Nanobody substitutions against a Fusarium chromo domain-containing protein

The target is a chromo domain-containing protein from the Fusarium sambucinum species complex, or possibly one domain of it: MANRNHTAYFYEPGQGPRPYMPFAGSNDSDVEIISHCINRTDCTVEMWVTWCNGSQTMLCSEYDVQTVKPNKVYEYWRNLGGRFSTTGLSMYHVFDIIDECRSKYHVRWTGYDEDEATWESKVKIKRICPRAVLDWRYCKRETVSTLTNVV

The starting binder is a nanobody of 124 residues: QVQLVESGGSLVQPGGSLRLSCAASGRSISTYWMGWFRQAPGKEREFVAAIVPGSDHANYADSAKGRFTLSRDNTKNTVYLQMNSLKPDDTAVYYCAASEARELPTRPEDYAYWGQGTQVTVSS

Computed backbone of the complex, before any changes:
């Protein structure tokens, strides 16, 4: 079983194309996370999100909410006294890669801010979350392309 | 798998108040949308209110806003519709319903489980 401080887990089903999230374009002040539910089989969280002055409501994965409204996810857990304290989940899922060095990736975890990111072995992350590695590679290509795109 | 029984419907005078109850059995209501619909004679079932799973947040049809309050008590596995400032136009059979929808379900076809209904009559 995973250690809460140092372990990421295997690629999860349903990490396909980005789902439609109408609240992504809403002002942060109009978007609220009002409750959550836990899938204890795969240690994932889904969040009930409201927008349009509370008139619209949708269940959306924590991962997906974090892609468009990261600070709302962090604040939601903070207001409940912490994600681990609230959920008891000690299996962590990779959110993204935010930096790298020779042998390691700097990994942000789903439900957690970049201040809690950890340096993880590249071999491990390539095995457990190849999607994050692919996204990181595309992000680096975009940056290199922009820097070399001169008149 | 979820059974719903409404109660509390009665005859009330205009301007009166009434509280409807919906007792659920079989499964906990905390994981469902719990909603109320109503149907007047010769009309389609219309959405009244629904409460978000795991929360106290409820959505109301325009005709109910400001007058009706939907709440739940998970320990009693029951939802309540408090109806204030009742009007003759509120006369209908009120139905409790439950849904596993992943977004606000406002249509009858969005709900898989239904009660038998309770009659509310607002008349002088």
């Amino acid at each position: 079983m995973a250690n809460r401080n140092h372990t990421a887990y295997f690629y999860e089903p349903g990490q396909g194309p980005r789902p439609y999230m109408p609240f992504a374009g809403s002002n942060d002040s109009d978007v609220e996370i009002i409750s959550h539910c836990i899938n204890r089989t795969d240690c994932t969280v889904e969040m009930w999100v409201t927008w349009c002055n509370g008139s619209q409501t949708m269940l959306c994965s924590e991962y997906d909410v974090q892609t468009v409204k990261p600070n709302k996810v962090y604040e939601y857990w903070r207001n409940l006294g912490g994600r681990f304290s609230t959920t008891g989940l000690s299996m962590y899922h990779v959110f993204d890669i935010i930096d790298e060095c020779r042998s390691k990736y700097h990994v942000r975890w789903t439900g957690y801010d970049e201040d809690e990111a950890t340096w993880e072995s590249k071999v491990k992350i390539k095995r457990i979350c190849p999607r994050a590695v692919l996204d990181w590679r595309y992000c680096k290509r975009e940056t290199v392309s922009t820097l070399t795109n001169v008149v | 798998q979820v059974q719903l029984v409404e109660s509390g419907g009665s005859l009330v005078q205009p301007g009166g108040s009434l509280r409807l109850s919906c007792a659920a059995s079989g499964r906990s209501i905390s994981t469902y949308w719990m909603g109320w619909f109503r149907q007047a004679p010769g009309k389609e079932r219309e959405f009244v209110a629904a409460i978000v799973p795991g929360s106290d947040h409820a959505n109301y049809a325009d005709s109910a806003k400001g007058r009706f309050t939907l709440s739940r008590d998970n320990t009693k596995n029951t939802v309540y519709l408090q109806m204030n400032s009742l009007k003759p136009d509120d006369t209908a059979v009120y139905y409790c319903a439950a849904s596993e929808a992943r977004e606000l379900p406002t249509r009858p076809e969005d709900y898989a489980y239904w009660g038998q209904g309770t009659q509310v009559t607002v008349s002088s």

The site lies mostly on strands of the target and includes Ile34, Ser35, Glu46, Trp48, Thr50, Ser55, Thr57 and Leu59, along with Gly54 in a loop. The binder meets it with Trp33 in CDR1, Val52, Pro53, His57 and Asn59 in CDR2, and Arg102 and Leu104 in CDR3. Numbering runs sequentially along each chain and follows no antibody scheme.

All structures and binding effects here are computed, and none is measured. Each candidate makes substitutions in the binder and is compared with the working design, the best so far.

The first candidate changes tryptophan 33 to leucine and valine 52 to aspartate. Both original residues pack against target Trp48 and Thr57, and the valine also reaches Ile34. Binding is predicted to be much weaker, so the starting sequence stays. No reliable pose emerges. Losing a broad ring and placing a charge beside hydrophobic side chains could each be costly.

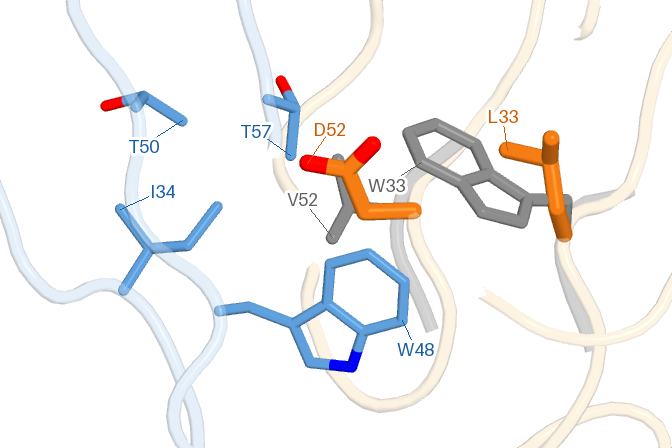
Binder substitutions Trp33 to Leu and Val52 to Asp are overlaid on the earlier pose near target Ile34, Trp48 and Thr57, with old side chains gray, new ones orange and target residues blue. Throughout, dashed lines are the polar contacts of just the one model drawn; the description keeps to bonds found in a majority of the models.

Next, asparagine 59 goes to arginine and leucine 104 to isoleucine. The asparagine hydrogen bonds to the backbone of target Gly54 and Ser55, while the leucine forms a backbone-to-backbone hydrogen bond with target Thr57. This candidate is predicted to bind more weakly and is set aside. Those bonds survive, and the arginine adds packing on Ser55, but binder His57 loses its contacts with target Thr50 and Gly54. A disturbed neighbor may explain the loss.

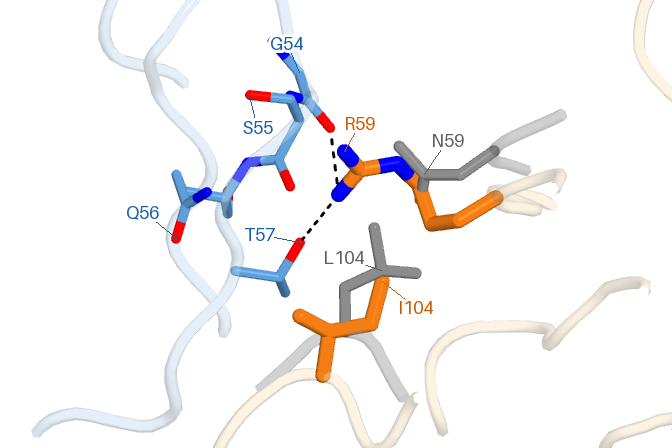
Binder Asn59 to Arg and Leu104 to Ile appear with target Gly54, Ser55 and Thr57.

Another candidate changes serine 55 to alanine and asparagine 59 to leucine. The serine only grazes target Ile34 and Ser35, and the asparagine bonds to the target backbone at Gly54 and Ser55. Predicted binding is about the same, and the working design stands. The alanine packs on target Ile34 and the leucine on target Ser55. That gain may offset the loss of the asparagine's bonds and of the contacts that binder Val52 and Leu104 make with target Thr57.

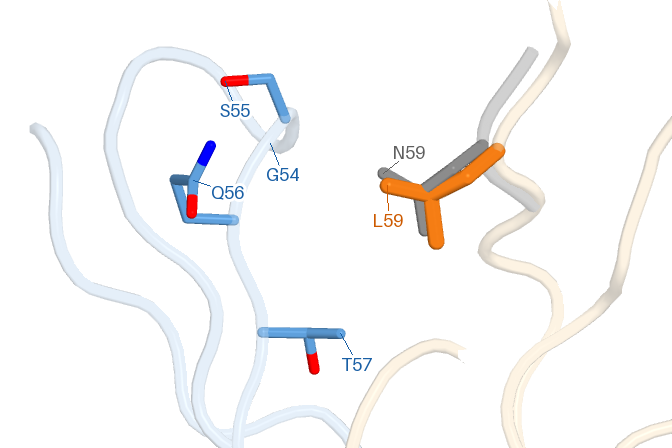
Binder Asn59 to Leu is shown beside target Gly54, Ser55 and Thr57.

Now consider histidine 57 to phenylalanine. The histidine rests against target Ile34, Thr50 and Gly54 and hydrogen bonds to the backbone of that glycine. The candidate is predicted to bind about as tightly as before and is not adopted. Phenylalanine keeps the packing without the hydrogen bond, which suggests that a hydrophobic ring can make up for the polar contact.

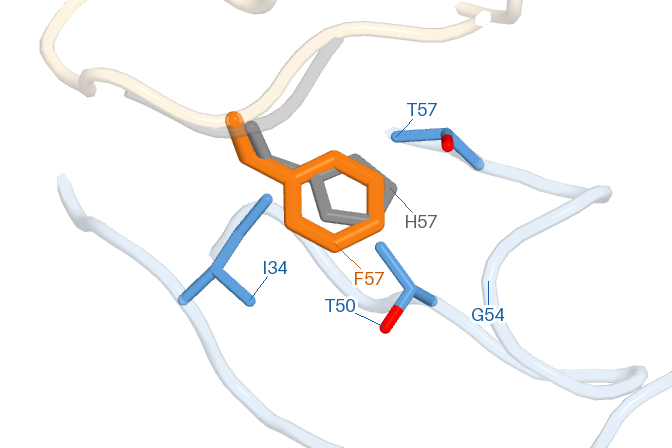
Binder His57 to Phe sits among target Ile34, Thr50 and Gly54.

In CDR3, arginine 102 goes to lysine and leucine 104 to tyrosine. The arginine forms a salt bridge with target Glu46, and both packs on target Leu59 and pairs with its backbone. The leucine pairs with the backbone of target Thr57. The pair is predicted to bind much more weakly and is dropped. Lysine keeps the Leu59 contacts but misses the salt bridge, perhaps because it is shorter. The tyrosine loses the backbone bond and only brushes the target. Either loss could matter.

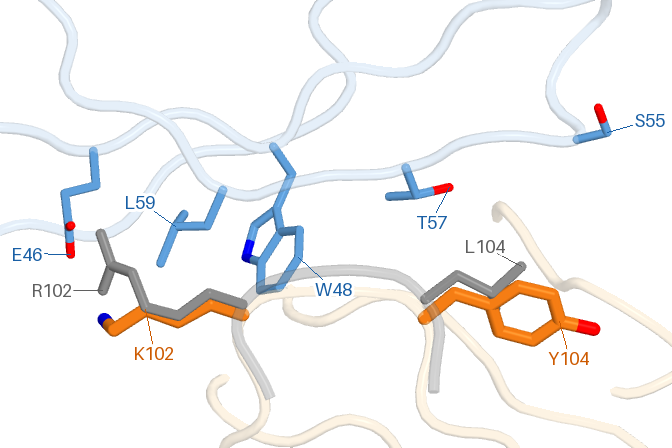
Binder Arg102 to Lys and Leu104 to Tyr are drawn with target Glu46, Thr57 and Leu59.

The next substitution is glycine 54 to tyrosine, where the binder's glycine makes only marginal contact with target Ser35. This candidate is predicted to bind more tightly and becomes the working design. The tyrosine packs on target Cys37. Glycine has no side chain to offer, so the ring probably helps by covering surface that was unused.

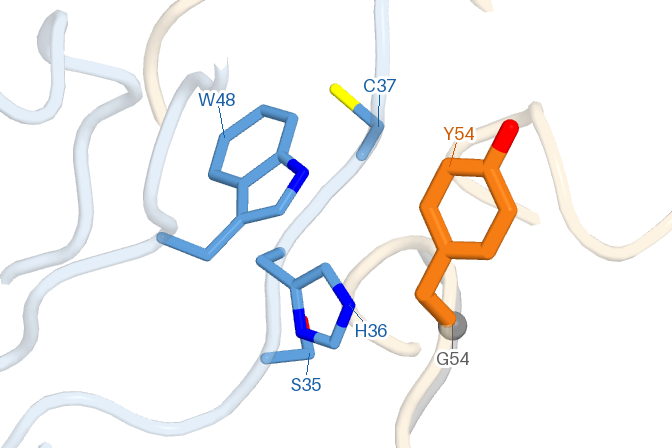
Binder Gly54 to Tyr is shown near target Ser35, His36 and Cys37.

With Tyr54 in place, proline 53 goes to asparagine and arginine 102 to lysine. The proline packs on target Trp48 and makes a backbone hydrogen bond to target Ser35, while the arginine holds target Glu46 and Leu59. Much weaker binding is predicted, and neither substitution is kept. The pose is too uncertain to read. Proline restricts the backbone, so replacing it may loosen CDR2, though the lysine could also be responsible.

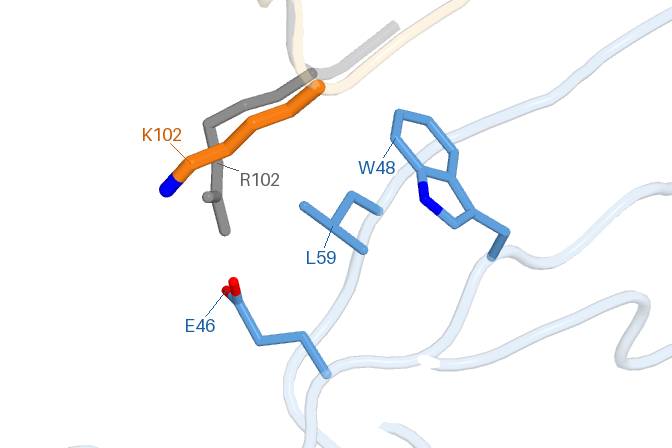
Binder Arg102 to Lys is overlaid on the earlier pose beside target Glu46, Trp48 and Leu59.

A further candidate combines valine 52 to threonine with histidine 57 to phenylalanine. In the working design, the valine packs on target Trp48 and Thr57, and the histidine packs on target Ile34 and Thr50 and bonds to the backbone of target Gly54. The combination is predicted to bind more tightly, and both substitutions carry forward. Threonine, branched like valine, touches Ile34 and Trp48, while phenylalanine covers Ile34, Thr50 and Gly54. A better fit around Ile34 is plausible. Phenylalanine alone made little difference earlier, but that was without Tyr54, so the threonine cannot be given sole credit.

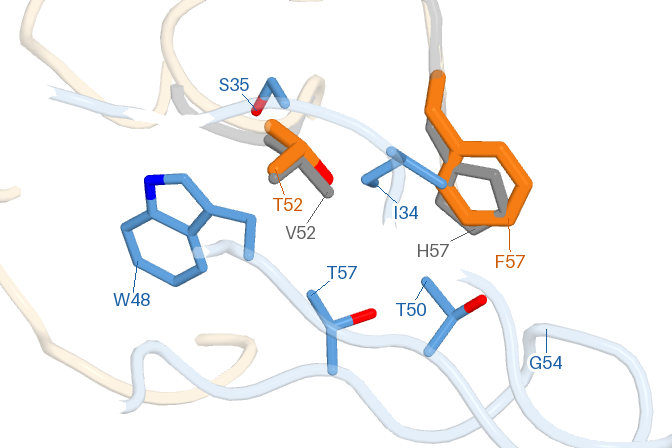
Binder Val52 to Thr and His57 to Phe appear with target Ile34, Trp48, Thr50 and Gly54.

Then proline 53 goes to alanine and leucine 104 to alanine. The proline contacts target Ser35 and Trp48, and the leucine pairs with the backbone of target Thr57. The candidate is predicted to bind far more weakly and is discarded. Its placement is uncertain. Alanine can form the same backbone bonds, so the original side chains may help by shaping their loops.

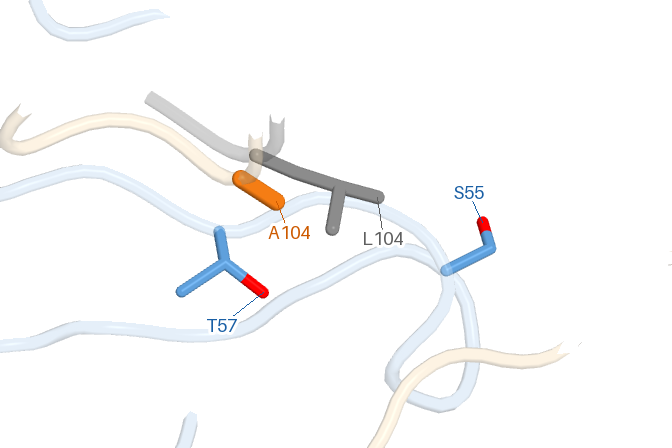
Binder Leu104 to Ala is laid onto the earlier pose near target Ser55 and Thr57.

Take asparagine 59 to histidine with arginine 102 to glutamine. The asparagine now bonds to the backbone of target Gly54, and the arginine still engages target Glu46 and Leu59. Predicted binding falls sharply, leaving the working design unchanged. There is no dependable pose. Neutral glutamine cannot form the salt bridge, a likely cost, but the histidine's share is unknown.

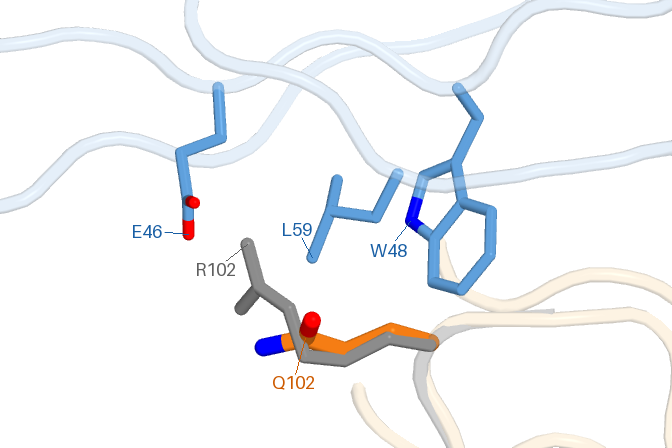
Binder Arg102 to Gln is superimposed on the earlier pose with target Glu46, Trp48 and Leu59.

The following candidate changes threonine 52 to aspartate and glutamate 103 to valine. The threonine packs on target Ile34 and Trp48, while the glutamate lightly touches target Trp48, Thr57 and Met58. It is predicted to bind much more weakly and is not kept. The model gives no trustworthy complex. Both candidates with aspartate at 52 fare badly, consistent with a cost for burying charge there, although each carries another substitution.

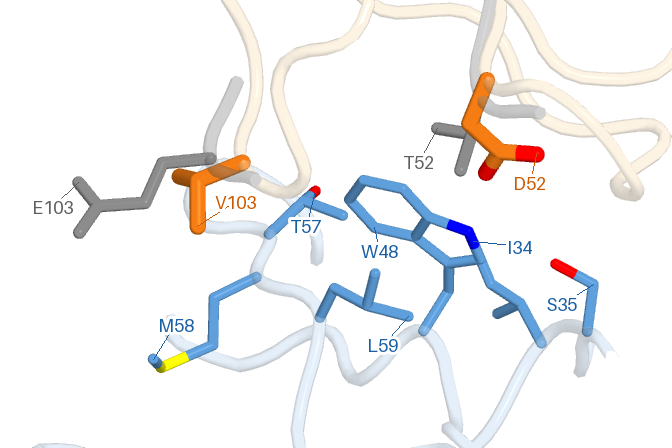
Binder Thr52 to Asp and Glu103 to Val are overlaid on the earlier pose near target Ile34, Trp48 and Met58.

Within CDR2, tyrosine 54 goes to methionine and phenylalanine 57 to aspartate. The tyrosine lies on target Cys37, and the phenylalanine on target Ile34, Thr50 and Gly54. Binding is expected to weaken greatly, so both rings stay. New contacts cannot be assigned with confidence. Aspartate seems poorly suited to a patch that accepts histidine or phenylalanine, and flexible methionine may not replace the tyrosine's flat face.

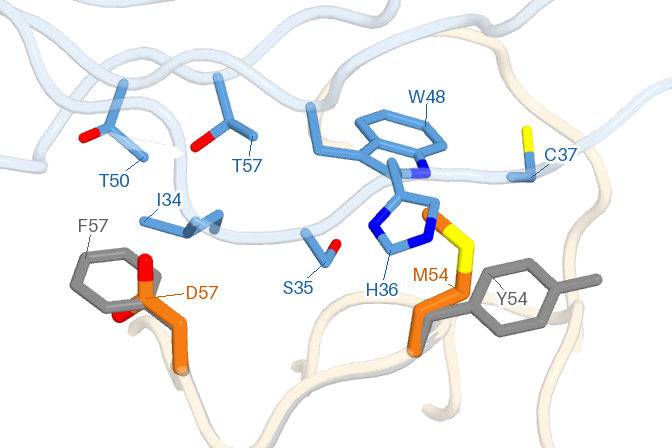
Binder Tyr54 to Met and Phe57 to Asp are placed on the earlier pose beside target Ile34, Cys37 and Thr50.

Next come tryptophan 33 to asparagine and proline 53 to tyrosine. Both original residues pack on target Trp48, with the tryptophan also touching target Thr57 and the proline bonding to target Ser35. The prediction is for much weaker binding, and the candidate is set aside. No clear pose is found. Both substitutions alter the cover over Trp48, which probably depends on closely matched shapes.

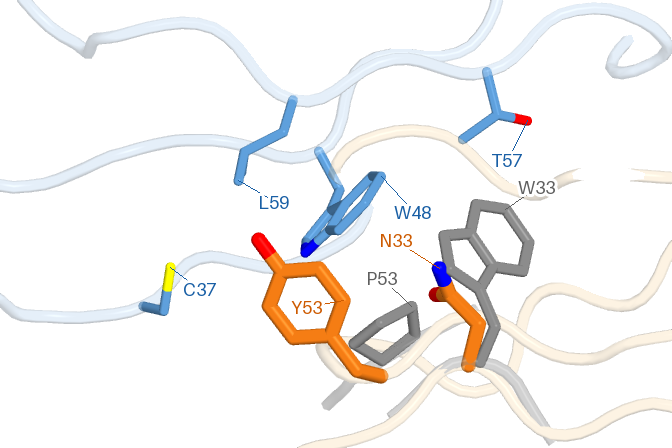
Binder Trp33 to Asn and Pro53 to Tyr are overlaid on the earlier pose with target Cys37, Trp48 and Thr57.

In CDR1, serine 30 goes to aspartate and tyrosine 32 to leucine. Neither original residue has a persistent contact with the target. This candidate is predicted to bind more tightly and replaces the working design. The new residues make no lasting contact either, so contacts do not explain the gain. An effect on the loop that carries binder Trp33 is possible.

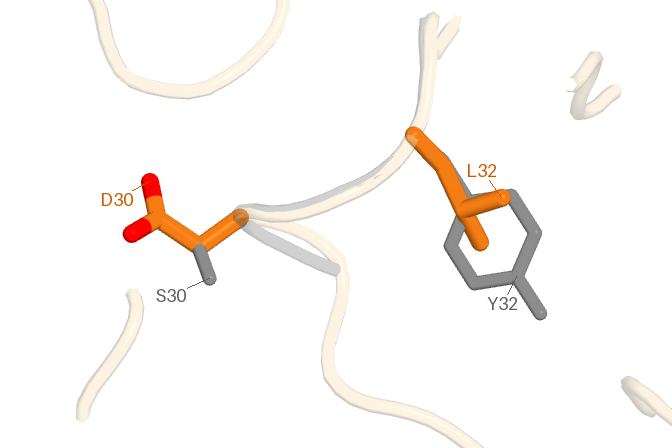
Binder Ser30 to Asp and Tyr32 to Leu are shown with no target residue close enough to draw.

Another candidate changes arginine 102 to lysine and leucine 104 to tryptophan. The arginine contacts target Glu46 and Leu59, and the leucine pairs with the backbone of target Thr57. It is predicted to bind far more weakly, and the working design stands. The pose is unreliable. As with the earlier lysine and tyrosine pair, a lost salt bridge or a bulky ring disrupting the backbone pairing could be the cause.

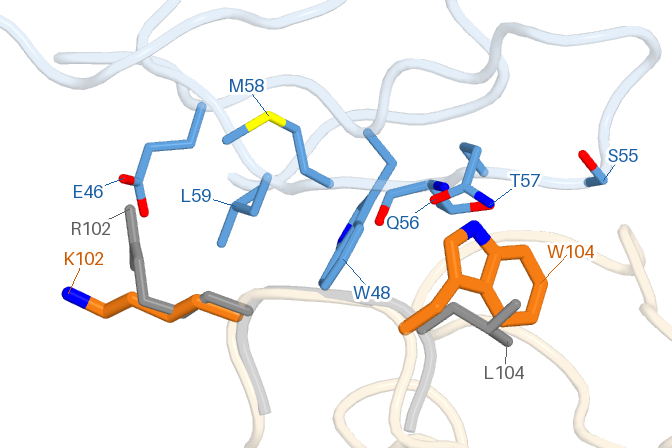
Binder Arg102 to Lys and Leu104 to Trp are laid onto the earlier pose near target Glu46, Thr57 and Leu59.

The best design overall carries Asp30, Leu32, Thr52, Tyr54 and Phe57. It has a confidently modelled interface and is predicted to bind much more tightly than the start.

Its sequence is: QVQLVESGGSLVQPGGSLRLSCAASGRSIDTLWMGWFRQAPGKEREFVAAITPYSDFANYADSAKGRFTLSRDNTKNTVYLQMNSLKPDDTAVYYCAASEARELPTRPEDYAYWGQGTQVTVSS

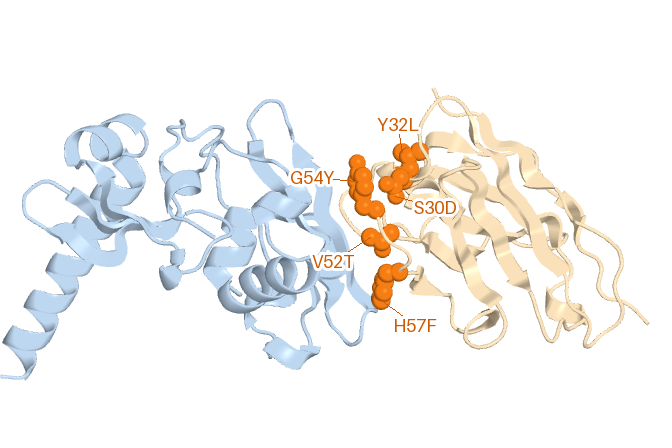
The whole final complex shows the target in pale blue, the binder in pale orange and the side chains that differ from the start as orange spheres.

The predictions favor a binder that covers target Trp48 with a broad ring at 33, proline at 53 and a small, uncharged, branched residue at 52. They favor tyrosine at 54 to reach target Cys37, the only gain traced to a single substitution, and a ring at 57 over target Ile34, Thr50 and Gly54. Asparagine at 59 bonds to the target's loop backbone, though it appears less essential. In CDR3 they favor arginine at 102, spanning target Glu46 and Leu59, and leucine at 104, pairing with the backbone of target Thr57. Aspartate at 30 and leucine at 32 are favored together without touching the target.

The predictions argue against aspartate at 52 or 57, large aromatics at 104, and replacing binder Trp33, Pro53 or Arg102, even with lysine in the last case. Each of these cautions rests on paired substitutions, so the cost of any one alone remains uncertain.